Nanobody variants against a DUF2513 protein

A phenylalanine sits on a helix of the DUF2513 domain-containing protein from Nitrospira, its nonpolar ring close to a leucine and flanked by aspartates. This protein is our target. Every structure and every effect on binding described here is predicted by computation, not measured.

Target sequence: MTMSIAIDRAHIQRVLTALRERGTRCPLESIEGLCSDLTTDQIFLAVDYLTRKGQVCLTLDTDRNYWVQA

Starting nanobody: QWQLVESGGGLVQAGGSLRLSCTASGFTASDYADGWYRQTAGNEREWVAFIIALTVTLYADSVKGRFTISRDNAKNTVYLQMNSLKPEDTAVYYCATDRPGENLELSWGQGTPVTVSS

Modelled complex:
């Protein structure tokens, strides 16, 4: 038996809008401060969706930190 | 109907290690987000580790450096290697993955209990 967590399309749009308004790359872990009403897992799943759709770019720097940019 | 099956939990002494496994049946989830959550009695579920965008691994601060998430696509299985276990890691551990054919939902199974004794 499997249980589900639904991910709201409005939450995805909120993350995308926040990243677009920032205009520069953002540390992946800092998105929580931009979207404080979303939980950490909601934010990560939104970033995963947006990356797969090509609307954001997820990169890894030489210190193994992840960055997100719309 | 597809299912997620967690295994590998048990009783372990503090400082010990366990490896949890999560196998999806009824679908292949090689391009989906995968992760682990845990829940203690009387508390909300908390995320532990994710693989997102197929390759990006993320960890809760409380487990960084001790836990490692990995995936074996040939076996349709996600693993959580838990080292240096502490009593506060005691919880039921759930694996989660996106549902096939739709986005925007995580599903998880019945969970595998982990007890870390001092």
């Amino acid at each position: 038996m499997t249980m589900s967590i639904a991910i709201d399309r409005a939450h995805i749009q909120r993350v995308l809008t926040a990243l677009r308004e920032r205009g520069t790359r953002c540390p992946l872990e800092s998105i929580e401060g931009l979207c404080s009403d979303l939980t950490t897992d909601q934010i990560f799943l939104a970033v995963d969706y947006l990356t797969r759709k090509g609307q954001v770019c997820l990169t890894l720097d030489t210190d193994r930190n992840y960055w997100v940019q719309a | 109907q597809w299912q997620l099956v967690e295994s590998g939990g048990g009783l372990v002494q503090a400082g010990g290690s366990l490896r949890l496994s999560c196998t999806a049946s009824g679908f292949t989830a090689s391009d989906y987000a995968d992760g682990w959550y845990r829940q203690t009695a009387g508390n909300e579920r908390e995320w532990v580790a994710f693989i997102i965008a197929l390759t990006v691994t993320l960890y809760a601060d409380s487990v960084k450096g001790r836990f490692t998430i990995s995936r074996d696509n040939a076996k349709n299985t996600v693993y959580l290697q838990m080292n240096s276990l502490k009593p506060e890691d005691t919880a039921v551990y759930y694996c989660a993955t996106d549902r096939p054919g739709e986005n925007l939902e995580l599903s998880w199974g019945q969970g595998t209990p982990v007890t870390v004794s001092s």

Mutations are always in the binder, and target residues are marked as such. Each variant is built on the working design, the best so far, and is dropped unless it does better.

What happens with F to L at position 50, where the CDR2 ring rests against target D41 and F44?

Prediction: The modelled interface improves greatly, and this becomes the working design. Leucine keeps those contacts and adds target L45, suggesting that a flexible aliphatic side chain fits this helix better than a ring.

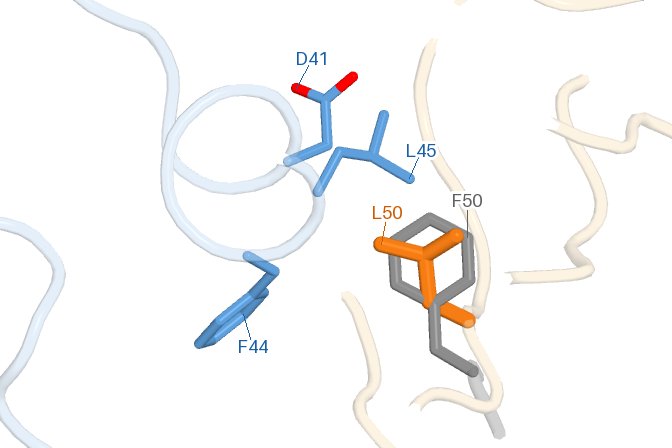
F to L at position 50 (old side chain gray, new orange), with target D41, F44 and L45 in blue. The close-ups each come from a single predicted structure, whose polar contacts are dashed; the discussion ignores those that don't recur across predictions.

In CDR1, D31 and Y32 hydrogen-bond through the backbone to target R52. What about D to W at position 31 with Y to E at position 32?

Prediction: Computed binding goes down. E32 forms a salt bridge with target R52, but W31 finds no stable partner. The charge pair may not repay the lost backbone bonds.

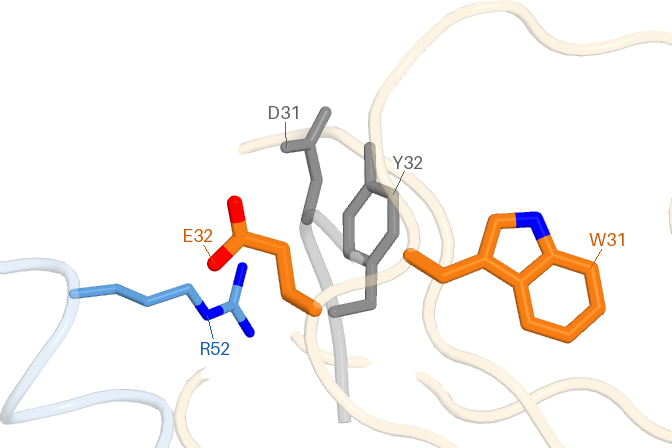
D to W at position 31 and Y to E at position 32, with target R52.

Suppose we pair D to M at position 31 with L to I at position 58, whose leucine touches target L28 and F44?

Prediction: The modelled interface deteriorates. M31 loses the bond to target R52, while I58 keeps target F44 but leaves target L28. Either loss could matter.

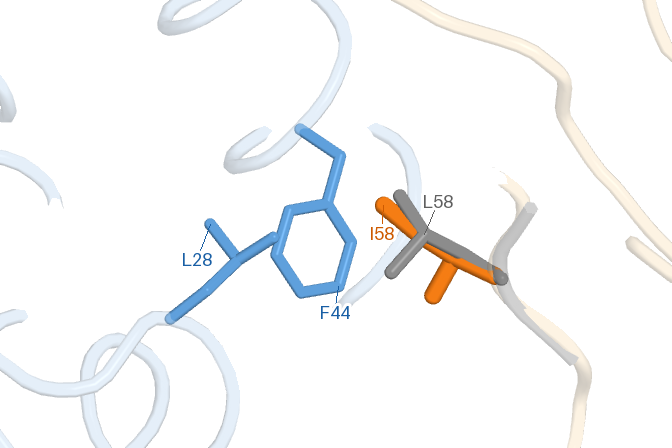
L to I at position 58, with target L28 and F44.

V56 lies against target Y66, and E105 grazes target A6. What follows from V to W at position 56 and E to M at position 105?

Prediction: Computed binding goes down sharply, and the binder cannot be placed reliably. Tryptophan may be too bulky, but there are no trustworthy contacts to tell us.

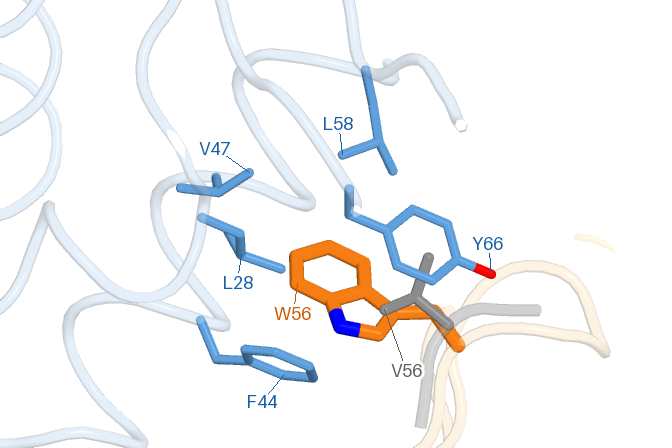
V to W at position 56, with target L28, F44, V47, L58 and Y66.

S30 brushes target R52, and A33 skims target L45, D48 and R52. How do S to Y at position 30 and A to K at position 33 fare?

Prediction: The modelled interface deteriorates severely, with no dependable arrangement of the complex. Crowding is plausible, though neither mutation can be singled out.

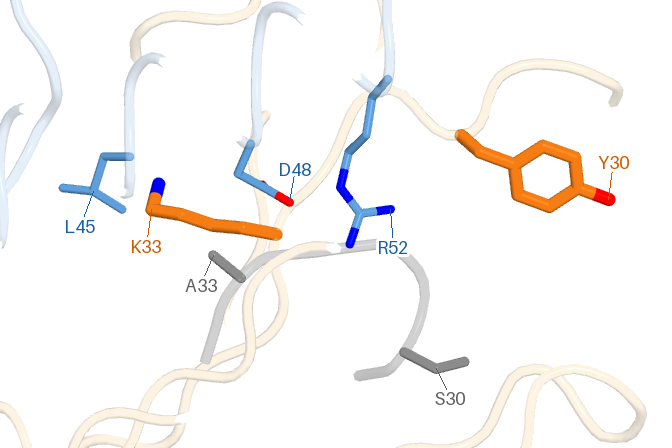
S to Y at position 30 and A to K at position 33, with target L45, D48 and R52.

What if that alanine alone changes, A to R at position 33?

Prediction: Computed binding goes down. Arginine reaches target L45 and forms a salt bridge with target D48, but also presses against target R52. Bulk and repulsion probably outweigh the attraction.

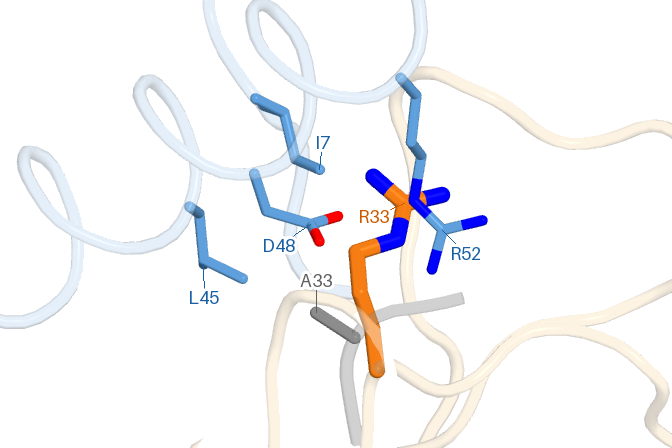
A to R at position 33, with target L45, D48 and R52.

In CDR3, N103 touches target D8. What comes of N to D at position 103, together with S to D at position 30 near target R52?

Prediction: The modelled interface deteriorates. D103 pairs with target R9, while D30 has no lasting contact. The cost of stripping water from the new charges may exceed the gain.

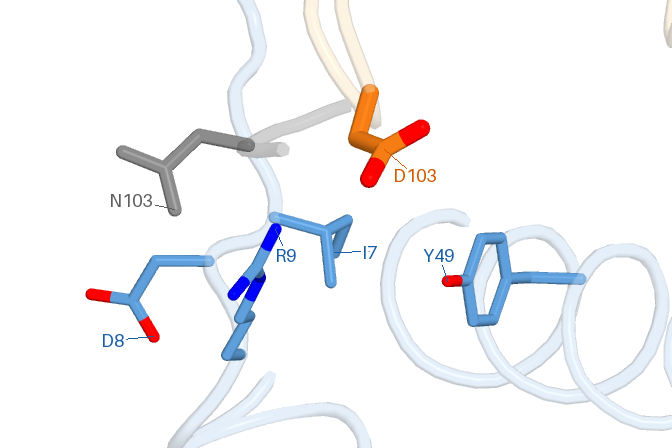
N to D at position 103, with target I7, D8, R9 and Y49.

D98 sits near target D48, also negative, and P100 has no consistent partner. What do D to L at position 98 and P to D at position 100 do?

Prediction: Computed binding goes up, and both mutations join the working design. L98 meets target I7, D100 forms salt bridges with target R9 and K53, and A33 gains a backbone hydrogen bond to target D48. Relieved repulsion and new attraction may both contribute.

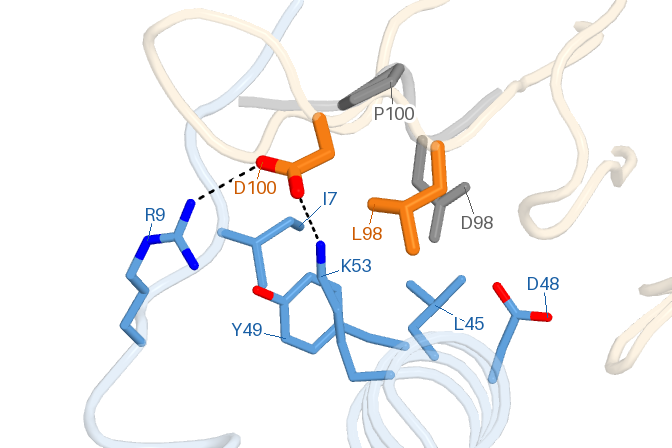
D to L at position 98 and P to D at position 100, with target I7, R9, D48 and K53.

A53 bonds through its backbone to target D48, and E105 now hydrogen-bonds to target S4. How about A to V at position 53 with E to G at position 105?

Prediction: The modelled interface improves, so both are carried forward. V53 keeps the bond and adds packing against target T51 and L58, while G105 only brushes target I7. Fuller packing, a more flexible loop, or both could be responsible.

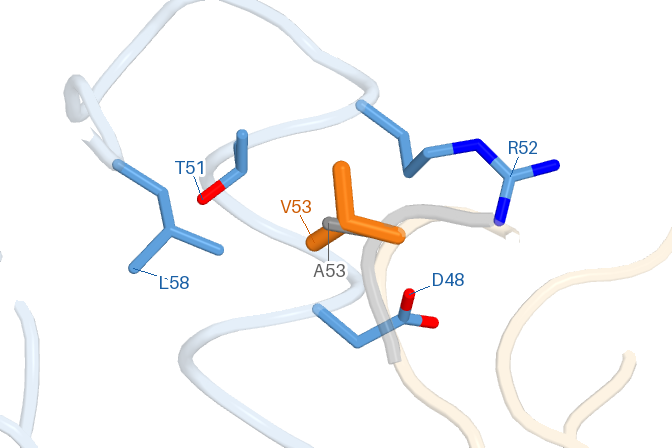
A to V at position 53, with target D48, T51, R52 and L58.

Y32 now rests on target Y49 and R52, and binder L58 on target F44. What would you expect of Y to F at position 32 with L to D at position 58?

Prediction: Computed binding goes down. Both positions keep their partners, but binder W47 loses target F44. A carboxylate beside that ring may be costly, as may the missing tyrosine hydroxyl.

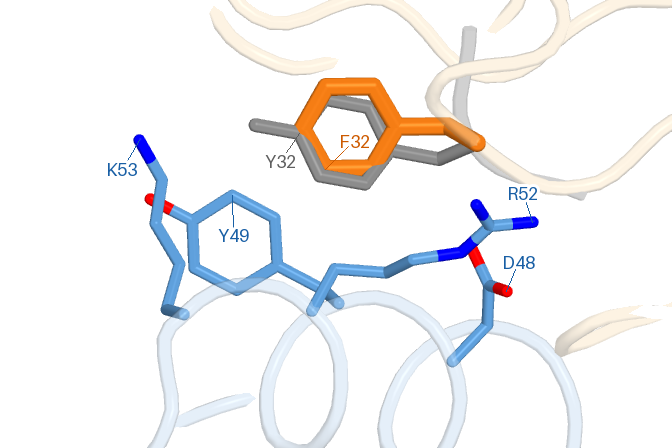
Y to F at position 32, with target D48, Y49, R52 and K53.

Given A33's backbone bond to target D48, what about A to K at position 33, plus L to Y at position 58 beside target F44?

Prediction: The modelled interface deteriorates badly. Y58 still touches target F44, but K33 holds no stable contact. The lost backbone bond is a possible cause, though this pair cannot establish it.

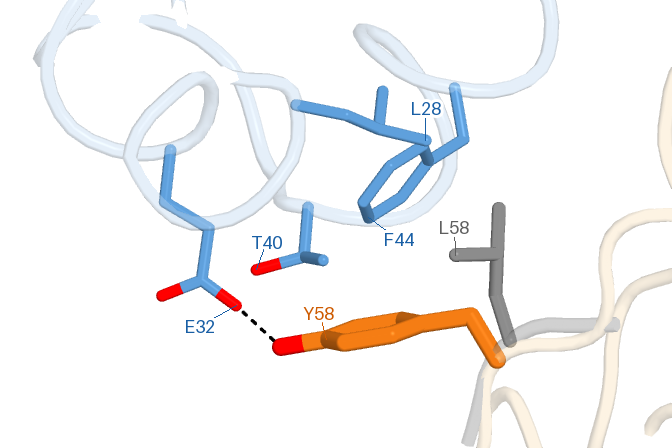
L to Y at position 58, with target L28, E32, T40 and F44.

L50 covers target D41, F44 and L45, and V53 engages target D48, T51 and L58. Where do L to Y at position 50 and V to W at position 53 lead?

Prediction: Computed binding goes down steeply. Y50 shifts to target L45 and D48, and W53 to target T51 and R52. Positions 33 and 53 lose their backbone bonds to target D48, and binder Y37 its hydrogen bond to target D41. Together, the rings seem to displace the binder.

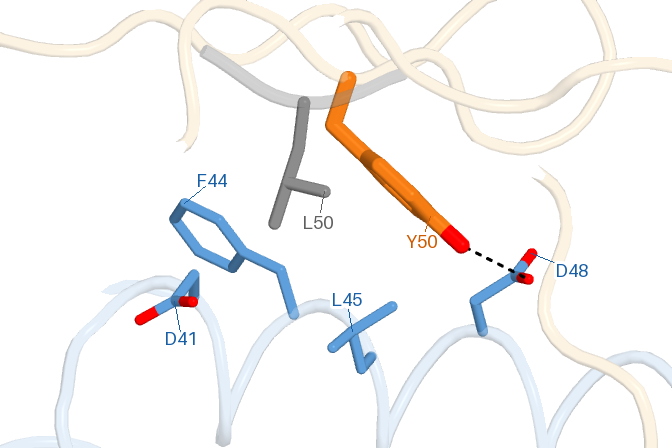
L to Y at position 50, with target D41, F44, L45 and D48.

And V to Y at position 53, from those same contacts, combined with L to G at position 58, next to target F44?

Prediction: Computed binding stays about level. Y53 keeps valine's contacts and adds target R52, while G58 hardly reaches target F44. Gain and loss may cancel.

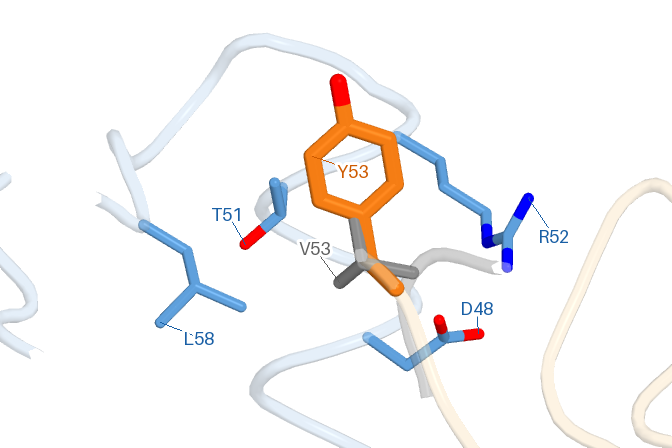
V to Y at position 53, with target D48, T51, R52 and L58.

What does L to K at position 58 do alone, replacing the leucine against target F44?

Prediction: The modelled interface is about as good as before. Lysine still lies against the ring and forms a salt bridge with target E29. Its hydrocarbon stem probably stands in for leucine.

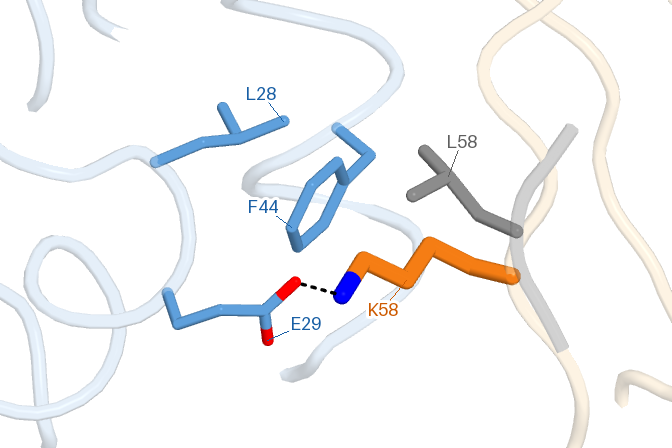
L to K at position 58, with target L28, E29 and F44.

D100 pairs with target R9 and hydrogen-bonds to target Y49. What of D to E at position 100, with L to Y at position 58 by target F44?

Prediction: Computed binding is essentially unchanged. E100 retains those interactions and reaches target K53, and Y58 stays on target F44. Each seems to preserve its predecessor's role.

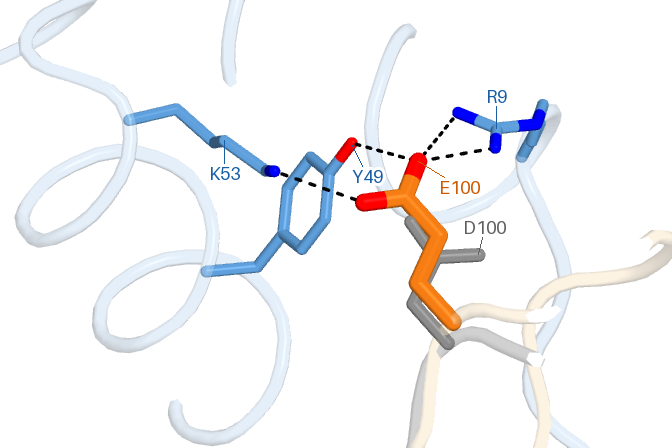
D to E at position 100, with target R9, Y49 and K53.

L98 now contacts target L45, and G105 grazes target I7. How do L to N at position 98 and G to D at position 105 turn out?

Prediction: The modelled interface deteriorates. N98 only skims target I7 and D48, D105 meets target A6, and A33 loses its backbone bond. Weaker nonpolar packing or a stiffer loop could explain it.

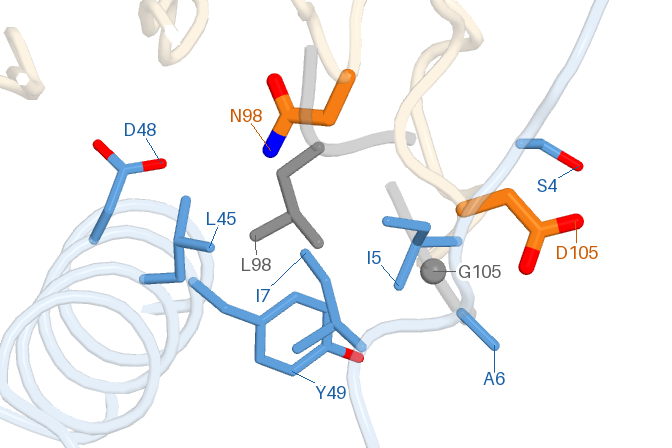
L to N at position 98 and G to D at position 105, with target A6, I7, L45 and D48.

L104 sits among target D8, R9, I12 and Y49. What is the effect of L to R at position 104?

Prediction: Computed binding goes down by a wide margin. R104 gains a backbone hydrogen bond with target I7 but keeps only target Y49 of its former partners. A positive charge probably suits neither this partly nonpolar niche nor nearby target R9.

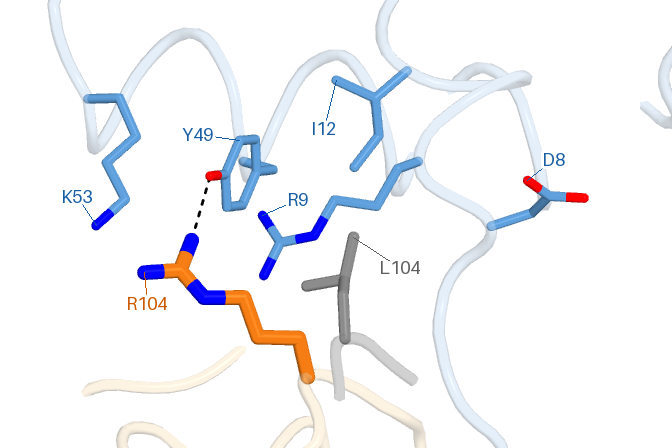
L to R at position 104, with target D8, R9, I12, Y49 and K53.

What about A to V at position 33, where alanine touches and bonds to target D48?

Prediction: The modelled interface deteriorates greatly. V33 has no steady partner, and binder W47 and L50 leave target F44, although Y32 gains hydrogen bonds to target D48 and R52. Taken with lysine and arginine, this suggests little room beyond a methyl group.

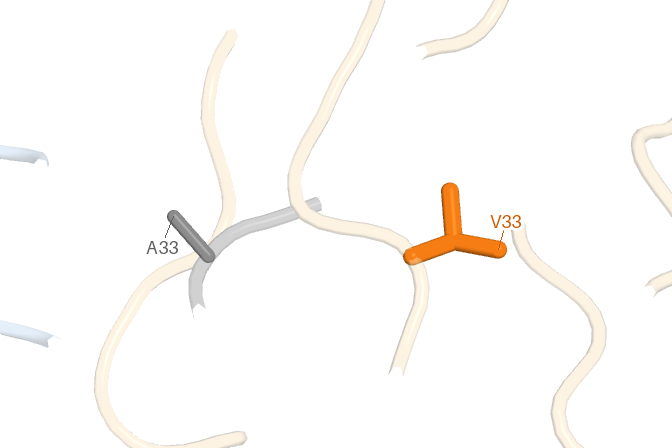
A to V at position 33, with the old binder overlaid on the new pose.

The best design overall carries F to L at position 50, A to V at position 53, D to L at position 98, P to D at position 100 and E to G at position 105. Its computed binding is far above the start's, and its interface is predicted with confidence.

Final sequence: QWQLVESGGGLVQAGGSLRLSCTASGFTASDYADGWYRQTAGNEREWVALIIVLTVTLYADSVKGRFTISRDNAKNTVYLQMNSLKPEDTAVYYCATLRDGENLGLSWGQGTPVTVSS

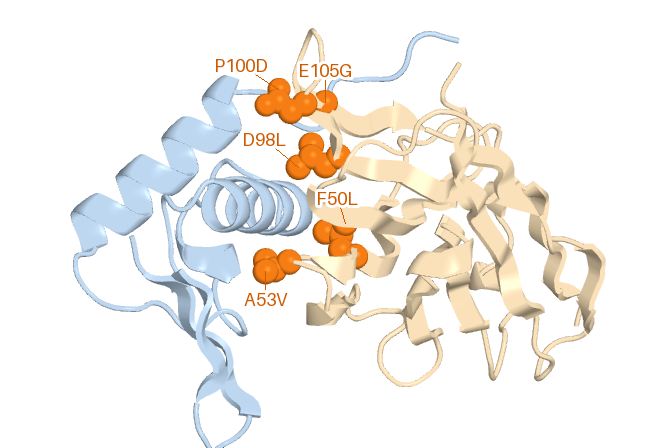
The final complex, target pale blue and binder pale orange, with side chains that differ from the start as orange spheres.

So what does this target want? The predictions favor leucine at position 50 against target F44 and L45, leucine at 104 against target I12 and Y49, and alanine at 33. The backbone at positions 33 and 53 bonds to target D48, while framework Y37 and W47 meet target D41. They also favor, on evidence from paired mutations, a nonpolar residue at 98, an acidic one at 100 facing target R9, valine at 53 and glycine at 105. Binder position 58 appears more tolerant, accepting lysine.

The predictions argue against enlarging position 33, placing a ring at 50 or putting arginine at 104. A new salt bridge alone is no assurance of better computed binding, especially when packing or backbone hydrogen bonds are lost with it.